The binder covers a largely helical surface of peptidyl-tRNA hydrolase from Daphnia, together with an adjoining loop rich in nonpolar residues. The starting design is a 68-residue minibinder that the prediction cannot place reliably on this target. All structures and binding outcomes here are computed, not measured.

Target sequence: MEWPCFNFAFGGFAFGFVVGFITPKLKSVIYNRVLVHLNQPTKMVVVVRNNLGMGKGKIASQCAHAAVECYKTGLKTDHKIVKIWLASGQPKVVVKVDTEEELLSIAAISTKKGLINCLIKDAGKTQLEPYTTTVLGIGPGKKQDIDLVTGHLKLL

Starting binder: GRPMTESEREQAIDNLDRMKAEGSNEEYIAYLREIAASGVDPDDAASLIYAAVRDEPDPEAFLERVLA

Structure prediction before any mutation:
Amino acid sequence: MEWPCFNFAFGGFAFGFVVGFITPKLKSVIYNRVLVHLNQPTKMVVVVRNNLGMGKGKIASQCAHAAVECYKTGLKTDHKIVKIWLASGQPKVVVKVDTEEELLSIAAISTKKGLINCLIKDAGKTQLEPYTTTVLGIGPGKKQDIDLVTGHLKLL
Amino acid sequence: GRPMTESEREQAIDNLDRMKAEGSNEEYIAYLREIAASGVDPDDAASLIYAAVRDEPDPEAFLERVLA
Repeated sequence: MEWPCFNFAFGGFAFGFVVGFITPKLKSVIYNRVLVHLNQPTKMVVVVRNNLGMGKGKIASQCAHAAVECYKTGLKTDHKIVKIWLASGQPKVVVKVDTEEELLSIAAISTKKGLINCLIKDAGKTQLEPYTTTVLGIGPGKKQDIDLVTGHLKLL
Repeated sequence: GRPMTESEREQAIDNLDRMKAEGSNEEYIAYLREIAASGVDPDDAASLIYAAVRDEPDPEAFLERVLA
């Protein structure tokens, strides 16, 4: 005679779990339910100052910088949301504002709401002022939370 | 499946955290399989398994190993 809980007796009552066999149907139910959690909508948004006259290559490099910095920051502050975003294909959206004031306002709101965000400054190549703020990265984060801050902005 | 009690959930979380810190994937996977086979409500089992696999480098591949 073998008691299911006896496999746990050496380490105690094993939290009341009974060792059994999982059916193919039960496997499928659990698998699909876990996939629903893994696929929660996440994204990153990059906000570009569109009035700086940056060429396409500069915009691309600054957005790439923002994505890297947000990823690095996210690993330190909310690595779980970063893992979900990676697993979902790292969705990114690029949007625009016209002024530094708008950019900094969005950054402040993002910080107040606890969103990962990173301001990117250019090293002053062809810029009048060194370290001009060029782009703001926001996320990765839950799509709903990021949309509250950036959902009104136009695509670049 | 029966609802998982609060005490069972808390203990499972503590055990998973310990096993992850100790670095033994085989024991970790075996414990997740016990949760899946325990007869608790599949939603309760799935929420615990999700919490365990979401931090893996490839969560879907790890989930497939757990439920193999």

Each variant is compared with the parent sequence, the best design so far. Residues belong to the binder unless marked as the target's.

## Variant 1

Bearing M4->Y + A12->L + E64->R, the binder is predicted to bind with about unchanged strength. R64, in helix 4, lies against target Y31 and hydrogen bonds to it, while Y4 and L12 find no lasting partner. The starting sequence remains the parent.

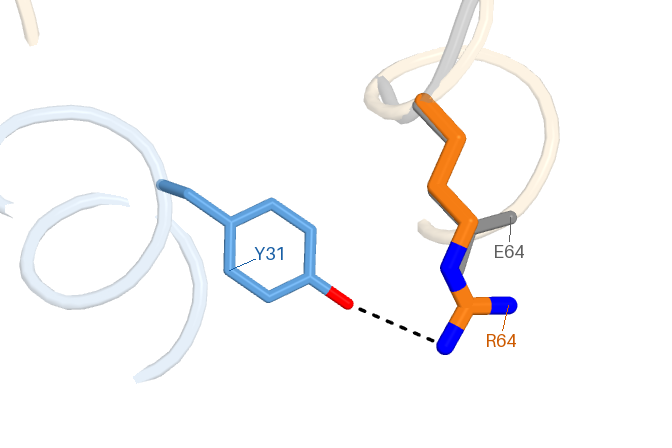
E64->R beside target Y31, with the old binder overlaid on the new pose: old side chain gray, new one orange, target residues blue. These views use one predicted model apiece and draw its polar contacts as dashes; the text follows the consensus of the predictions, so the two can differ.

## Variant 2

Predicted affinity following Y28->K + V40->R + R54->K increases. The binder now has a defined pose, with loop residue R40 against target F17 and K54, in helix 3, against target S88. K28 makes no stable contact. No single mutation can be credited, and all three enter the parent sequence.

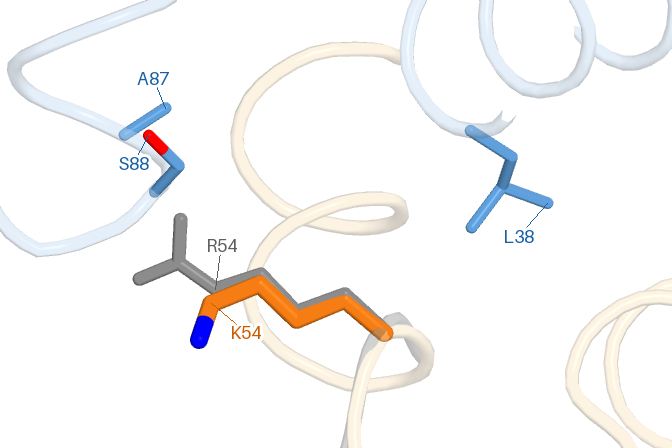
R54->K near target L38, A87 and S88.

## Variant 3

The binder is changed by P59->L, and predicted binding is impaired. P59, in helix 4, rests against target L38, but with leucine the pose becomes uncertain. Proline's compact, rigid ring may suit this spot better than a longer side chain. P59 stays.

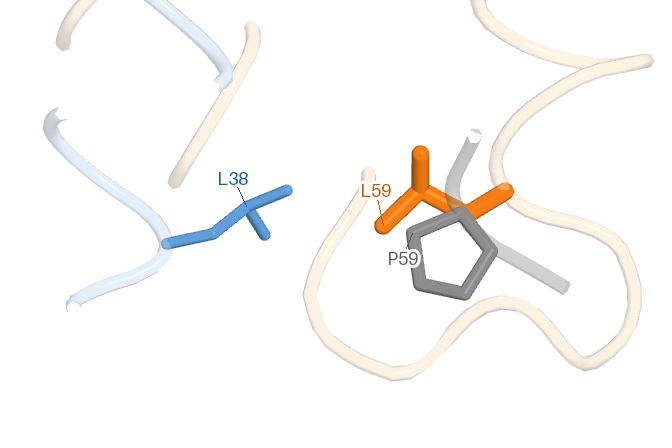
P59->L near target L38.

## Variant 4

One would expect the A45->V variant to bind about as tightly as the parent sequence. In helix 3, alanine only grazes target I30, whereas valine sits against it. The added nonpolar contact brings no evident gain and is not kept.

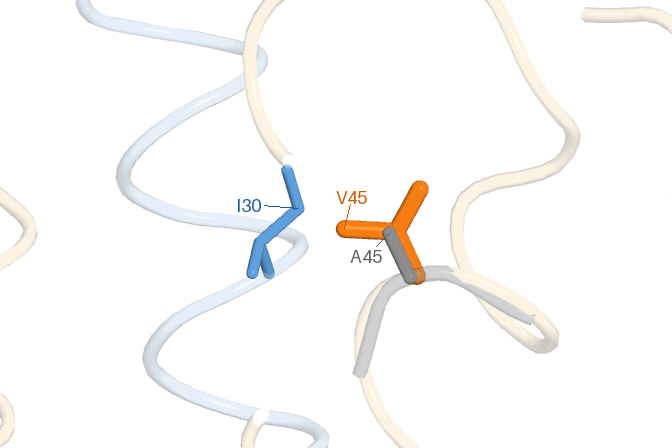
A45->V near target I30.

## Variant 5

For the D44->I variant, predicted binding deteriorates. D44, in helix 3, forms a salt bridge with target K83. Isoleucine cannot pair with that charge, which may explain why the model no longer settles on a pose. D44 is retained.

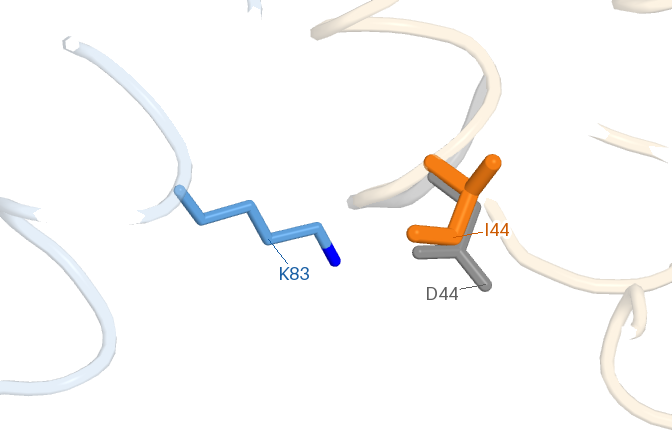
D44->I near target K83, overlaid on the earlier pose.

## Variant 6

Binding-wise, the A30->T variant is essentially unchanged in the model. The pose shifts, but neither residue at this helix 2 position holds a contact with the target. The parent sequence stands.

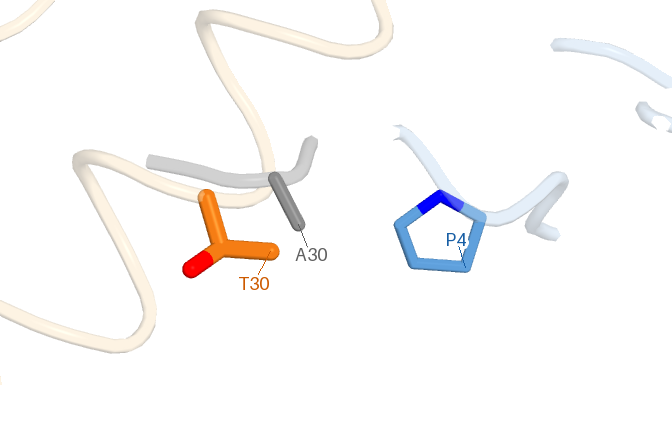
A30->T with target P4.

## Variant 7

Bearing R9->F, the binder is predicted to bind much more strongly. R9, in helix 1, puts a positive charge close to target K83. Phenylalanine presumably relieves that repulsion, and it lies against the lysine instead. The pose shifts: M4 gains a backbone hydrogen bond with target K83, while D43 and D44 settle against target K80 and K83, respectively. F9 joins the parent sequence.

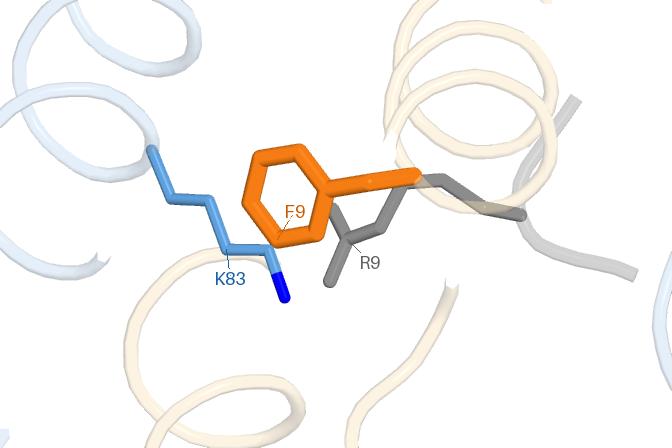
R9->F beside target K83.

## Variant 8

Predicted affinity following Q11->Y is roughly maintained. Q11, in helix 1, has no regular partner, whereas tyrosine reaches target F13. Meanwhile Y50 loses its packing with target S88, possibly offsetting the new aromatic contact. Q11 stays.

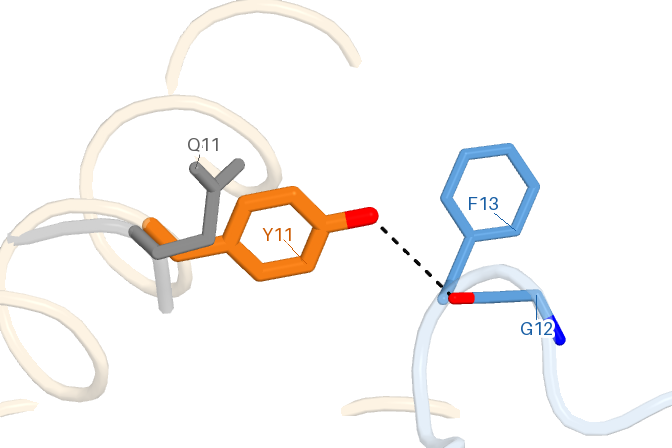
Q11->Y near target G12 and F13.

## Variant 9

The binder is changed by A68->K, and the prediction is weaker binding. The terminal alanine makes a backbone hydrogen bond with target K27, which the new lysine merely brushes. Bringing two positive side chains together may disfavor that bond. A68 is kept.

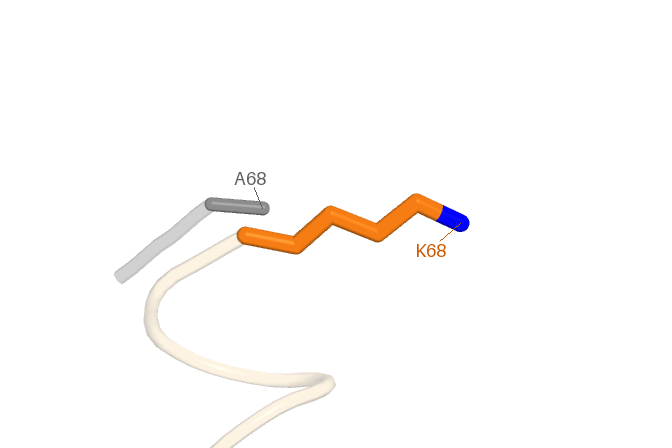
A68->K, with no target residue close enough to draw.

## Variant 10

One would expect the F9->N + Q11->N + D43->E variant to bind far more weakly. No reliable pose remains. The parent sequence has F9 against target K83 and D43, in helix 3, salt-bridged to target R33 and K80, while Q11 has no partner. Losing the ring or lengthening the acid could each be costly, but their effects cannot be separated. None of the mutations is kept.

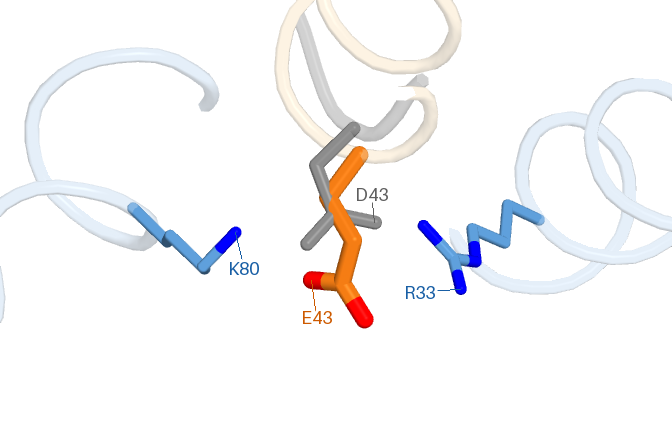
D43->E near target R33 and K80, overlaid on the earlier pose.

## Variant 11

For the E27->R + A30->T + L67->E variant, predicted binding deteriorates sharply. Positions 27 and 30 stay out of lasting contact. L67, in helix 4, nestles against target I30 and Y31 and makes a backbone hydrogen bond with target K27; glutamate keeps only the Y31 contact. A37 also leaves target I22, and new contacts from A45, S47 and L63 do not compensate. A charge on this nonpolar patch is a plausible cause, though it is not tested alone. The parent sequence is unchanged.

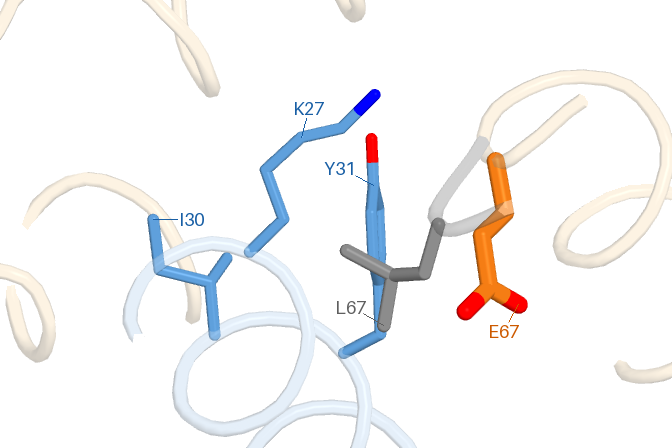
L67->E near target K27, I30 and Y31.

## Variant 12

Binding-wise, the I13->P variant is severely impaired in the model. Isoleucine lies against target L86 and A87, while proline holds neither and probably distorts helix 1. The pose shifts, separating M4 and F9 from target K83 and A37 from target I22. I13 stays.

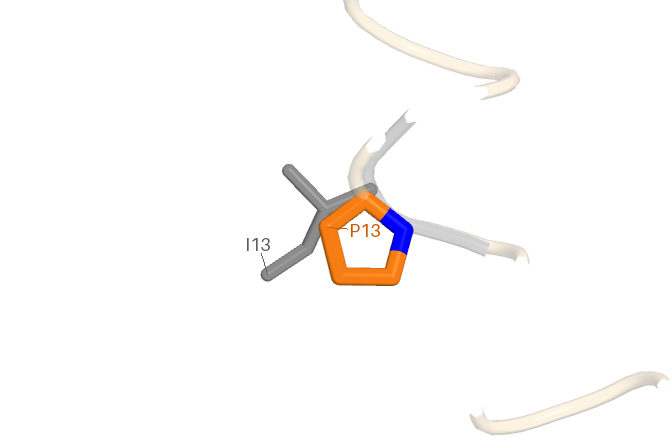
I13->P, with no target residue close enough to draw.

## Variant 13

Bearing I35->V, the binder is predicted to bind more strongly. Neither side chain at this helix 2 position keeps a contact with the target, but F9 now also reaches target L86. The effect seems indirect, perhaps a small adjustment in the binder's own packing. V35 is carried forward.

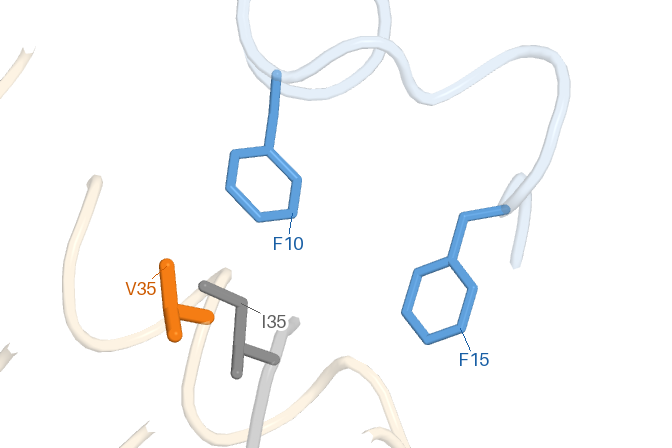
I35->V with target F10 and F15.

## Variant 14

Predicted affinity following V53->T is about the same. In helix 3, valine touches target L38, and the similarly shaped threonine touches target V34 as well. However, P59 loses target L38 and E60 loses target L35, so the changes may cancel. V53 remains.

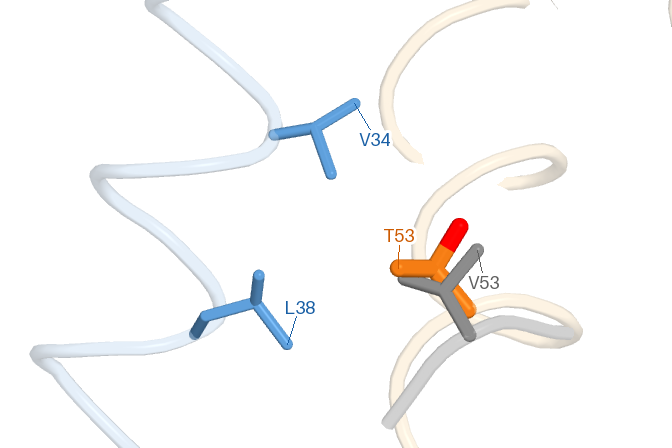
V53->T near target V34 and L38.

## Variant 15

The binder is changed by A51->S + V53->T + K54->R, with little net effect on predicted binding. S51 preserves the contact with target A87, and T53 again adds target V34. R54 stays against target S88 and adds hydrogen bonds to the backbone of target A87 and S88, while P59 loses target L38. The parent sequence stands.

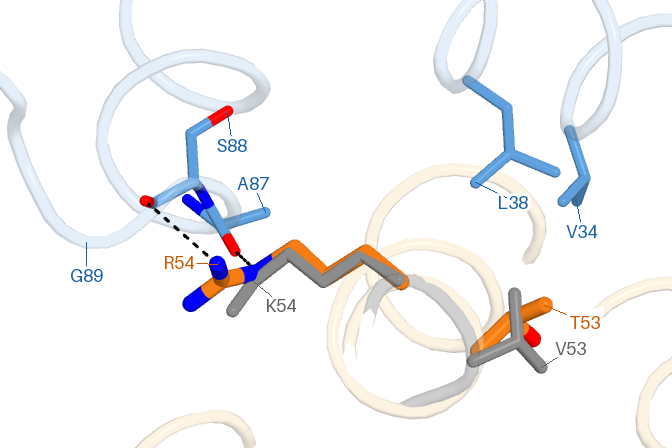
K54->R + V53->T near target V34, L38, A87 and S88.

## Variant 16

One would expect the E64->K variant to bind about as tightly as the parent sequence. Lysine gives up glutamate's hydrogen bond to target Y31 but still lies along the ring. This suggests that neither the bond nor the sign of the charge matters much here. E64 stays.

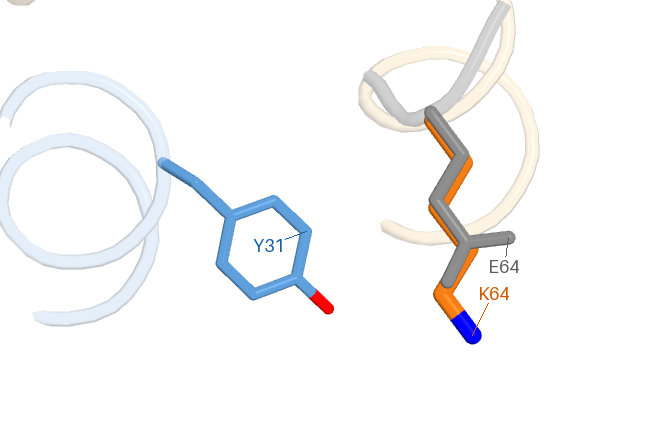
E64->K beside target Y31.

## Variant 17

For the E10->H + S47->Q + K54->I variant, predicted binding deteriorates greatly, and the pose becomes unreliable. In the parent sequence, E10 skims target Y71 and L86, S47 skims target H37, I84 and A87, and K54 rests on target S88. Glutamine might crowd its site, or isoleucine might suit the polar serine poorly, but neither is isolated. All three mutations are dropped.

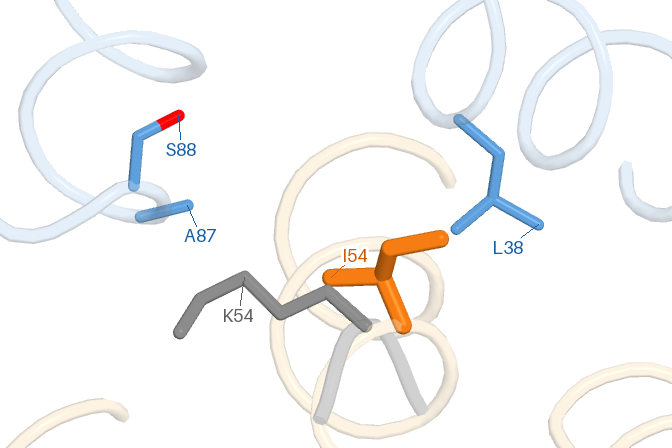
K54->I near target L38, A87 and S88, overlaid on the earlier pose.

## Variant 18

Binding-wise, the F9->L variant is impaired in the model. Leucine still meets target K83 and L86, yet A37 loses target I22, and Y50 loses both its contact with target A87 and its hydrogen bond to target S88. The larger, flat ring may hold the binder in a better orientation. F9 is retained.

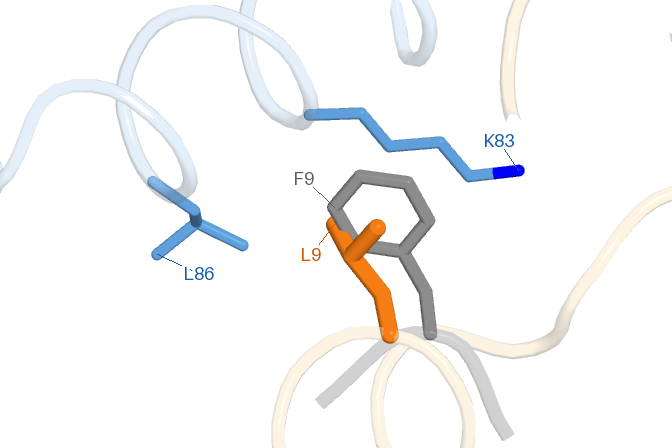
F9->L near target K83 and L86.

## What the target favors

The best design overall is variant 13, which carries R9->F + Y28->K + I35->V + V40->R + R54->K. It has a confidently modelled interface and is predicted to bind far better than the start.

Final binder: GRPMTESEFEQAIDNLDRMKAEGSNEEKIAYLREVAASGRDPDDAASLIYAAVKDEPDPEAFLERVLA

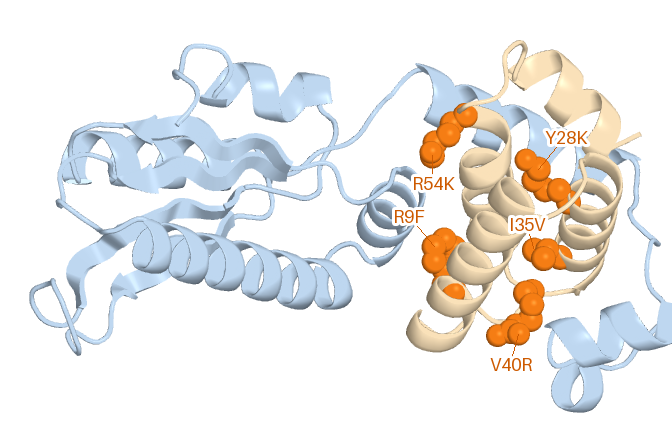
The final complex, with the target pale blue, the binder pale orange and side chains that differ from the start as orange spheres.

Around target K83, L86 and A87, the predictions favor nonpolar side chains on an intact helix 1: phenylalanine over leucine or arginine at position 9, and isoleucine over proline at 13. The target's basic residues suit acids, with D43 pairing with target R33 and K80, and D44 with target K83.

The target helix spanning K27 to L38 meets mostly nonpolar residues: I49, V53, P59, L63 and L67. The backbone of L67 and A68 bonds to target K27. Y50 bridges target H37 and L38 to target A87 and S88, while A37, S38 and R40 cover the target's loop, although Y50 and these three are never varied in the final pose. Away from direct contact, valine is favored over isoleucine at 35.

Positions 45, 53 and 64 tolerate the substitutions tried, and extra contacts alone do not reliably raise predicted affinity. The predictions argue against positive side chains beside target K83 or K27, against losing the acid at 44 or the proline at 59, and, less certainly, against a charge at 67.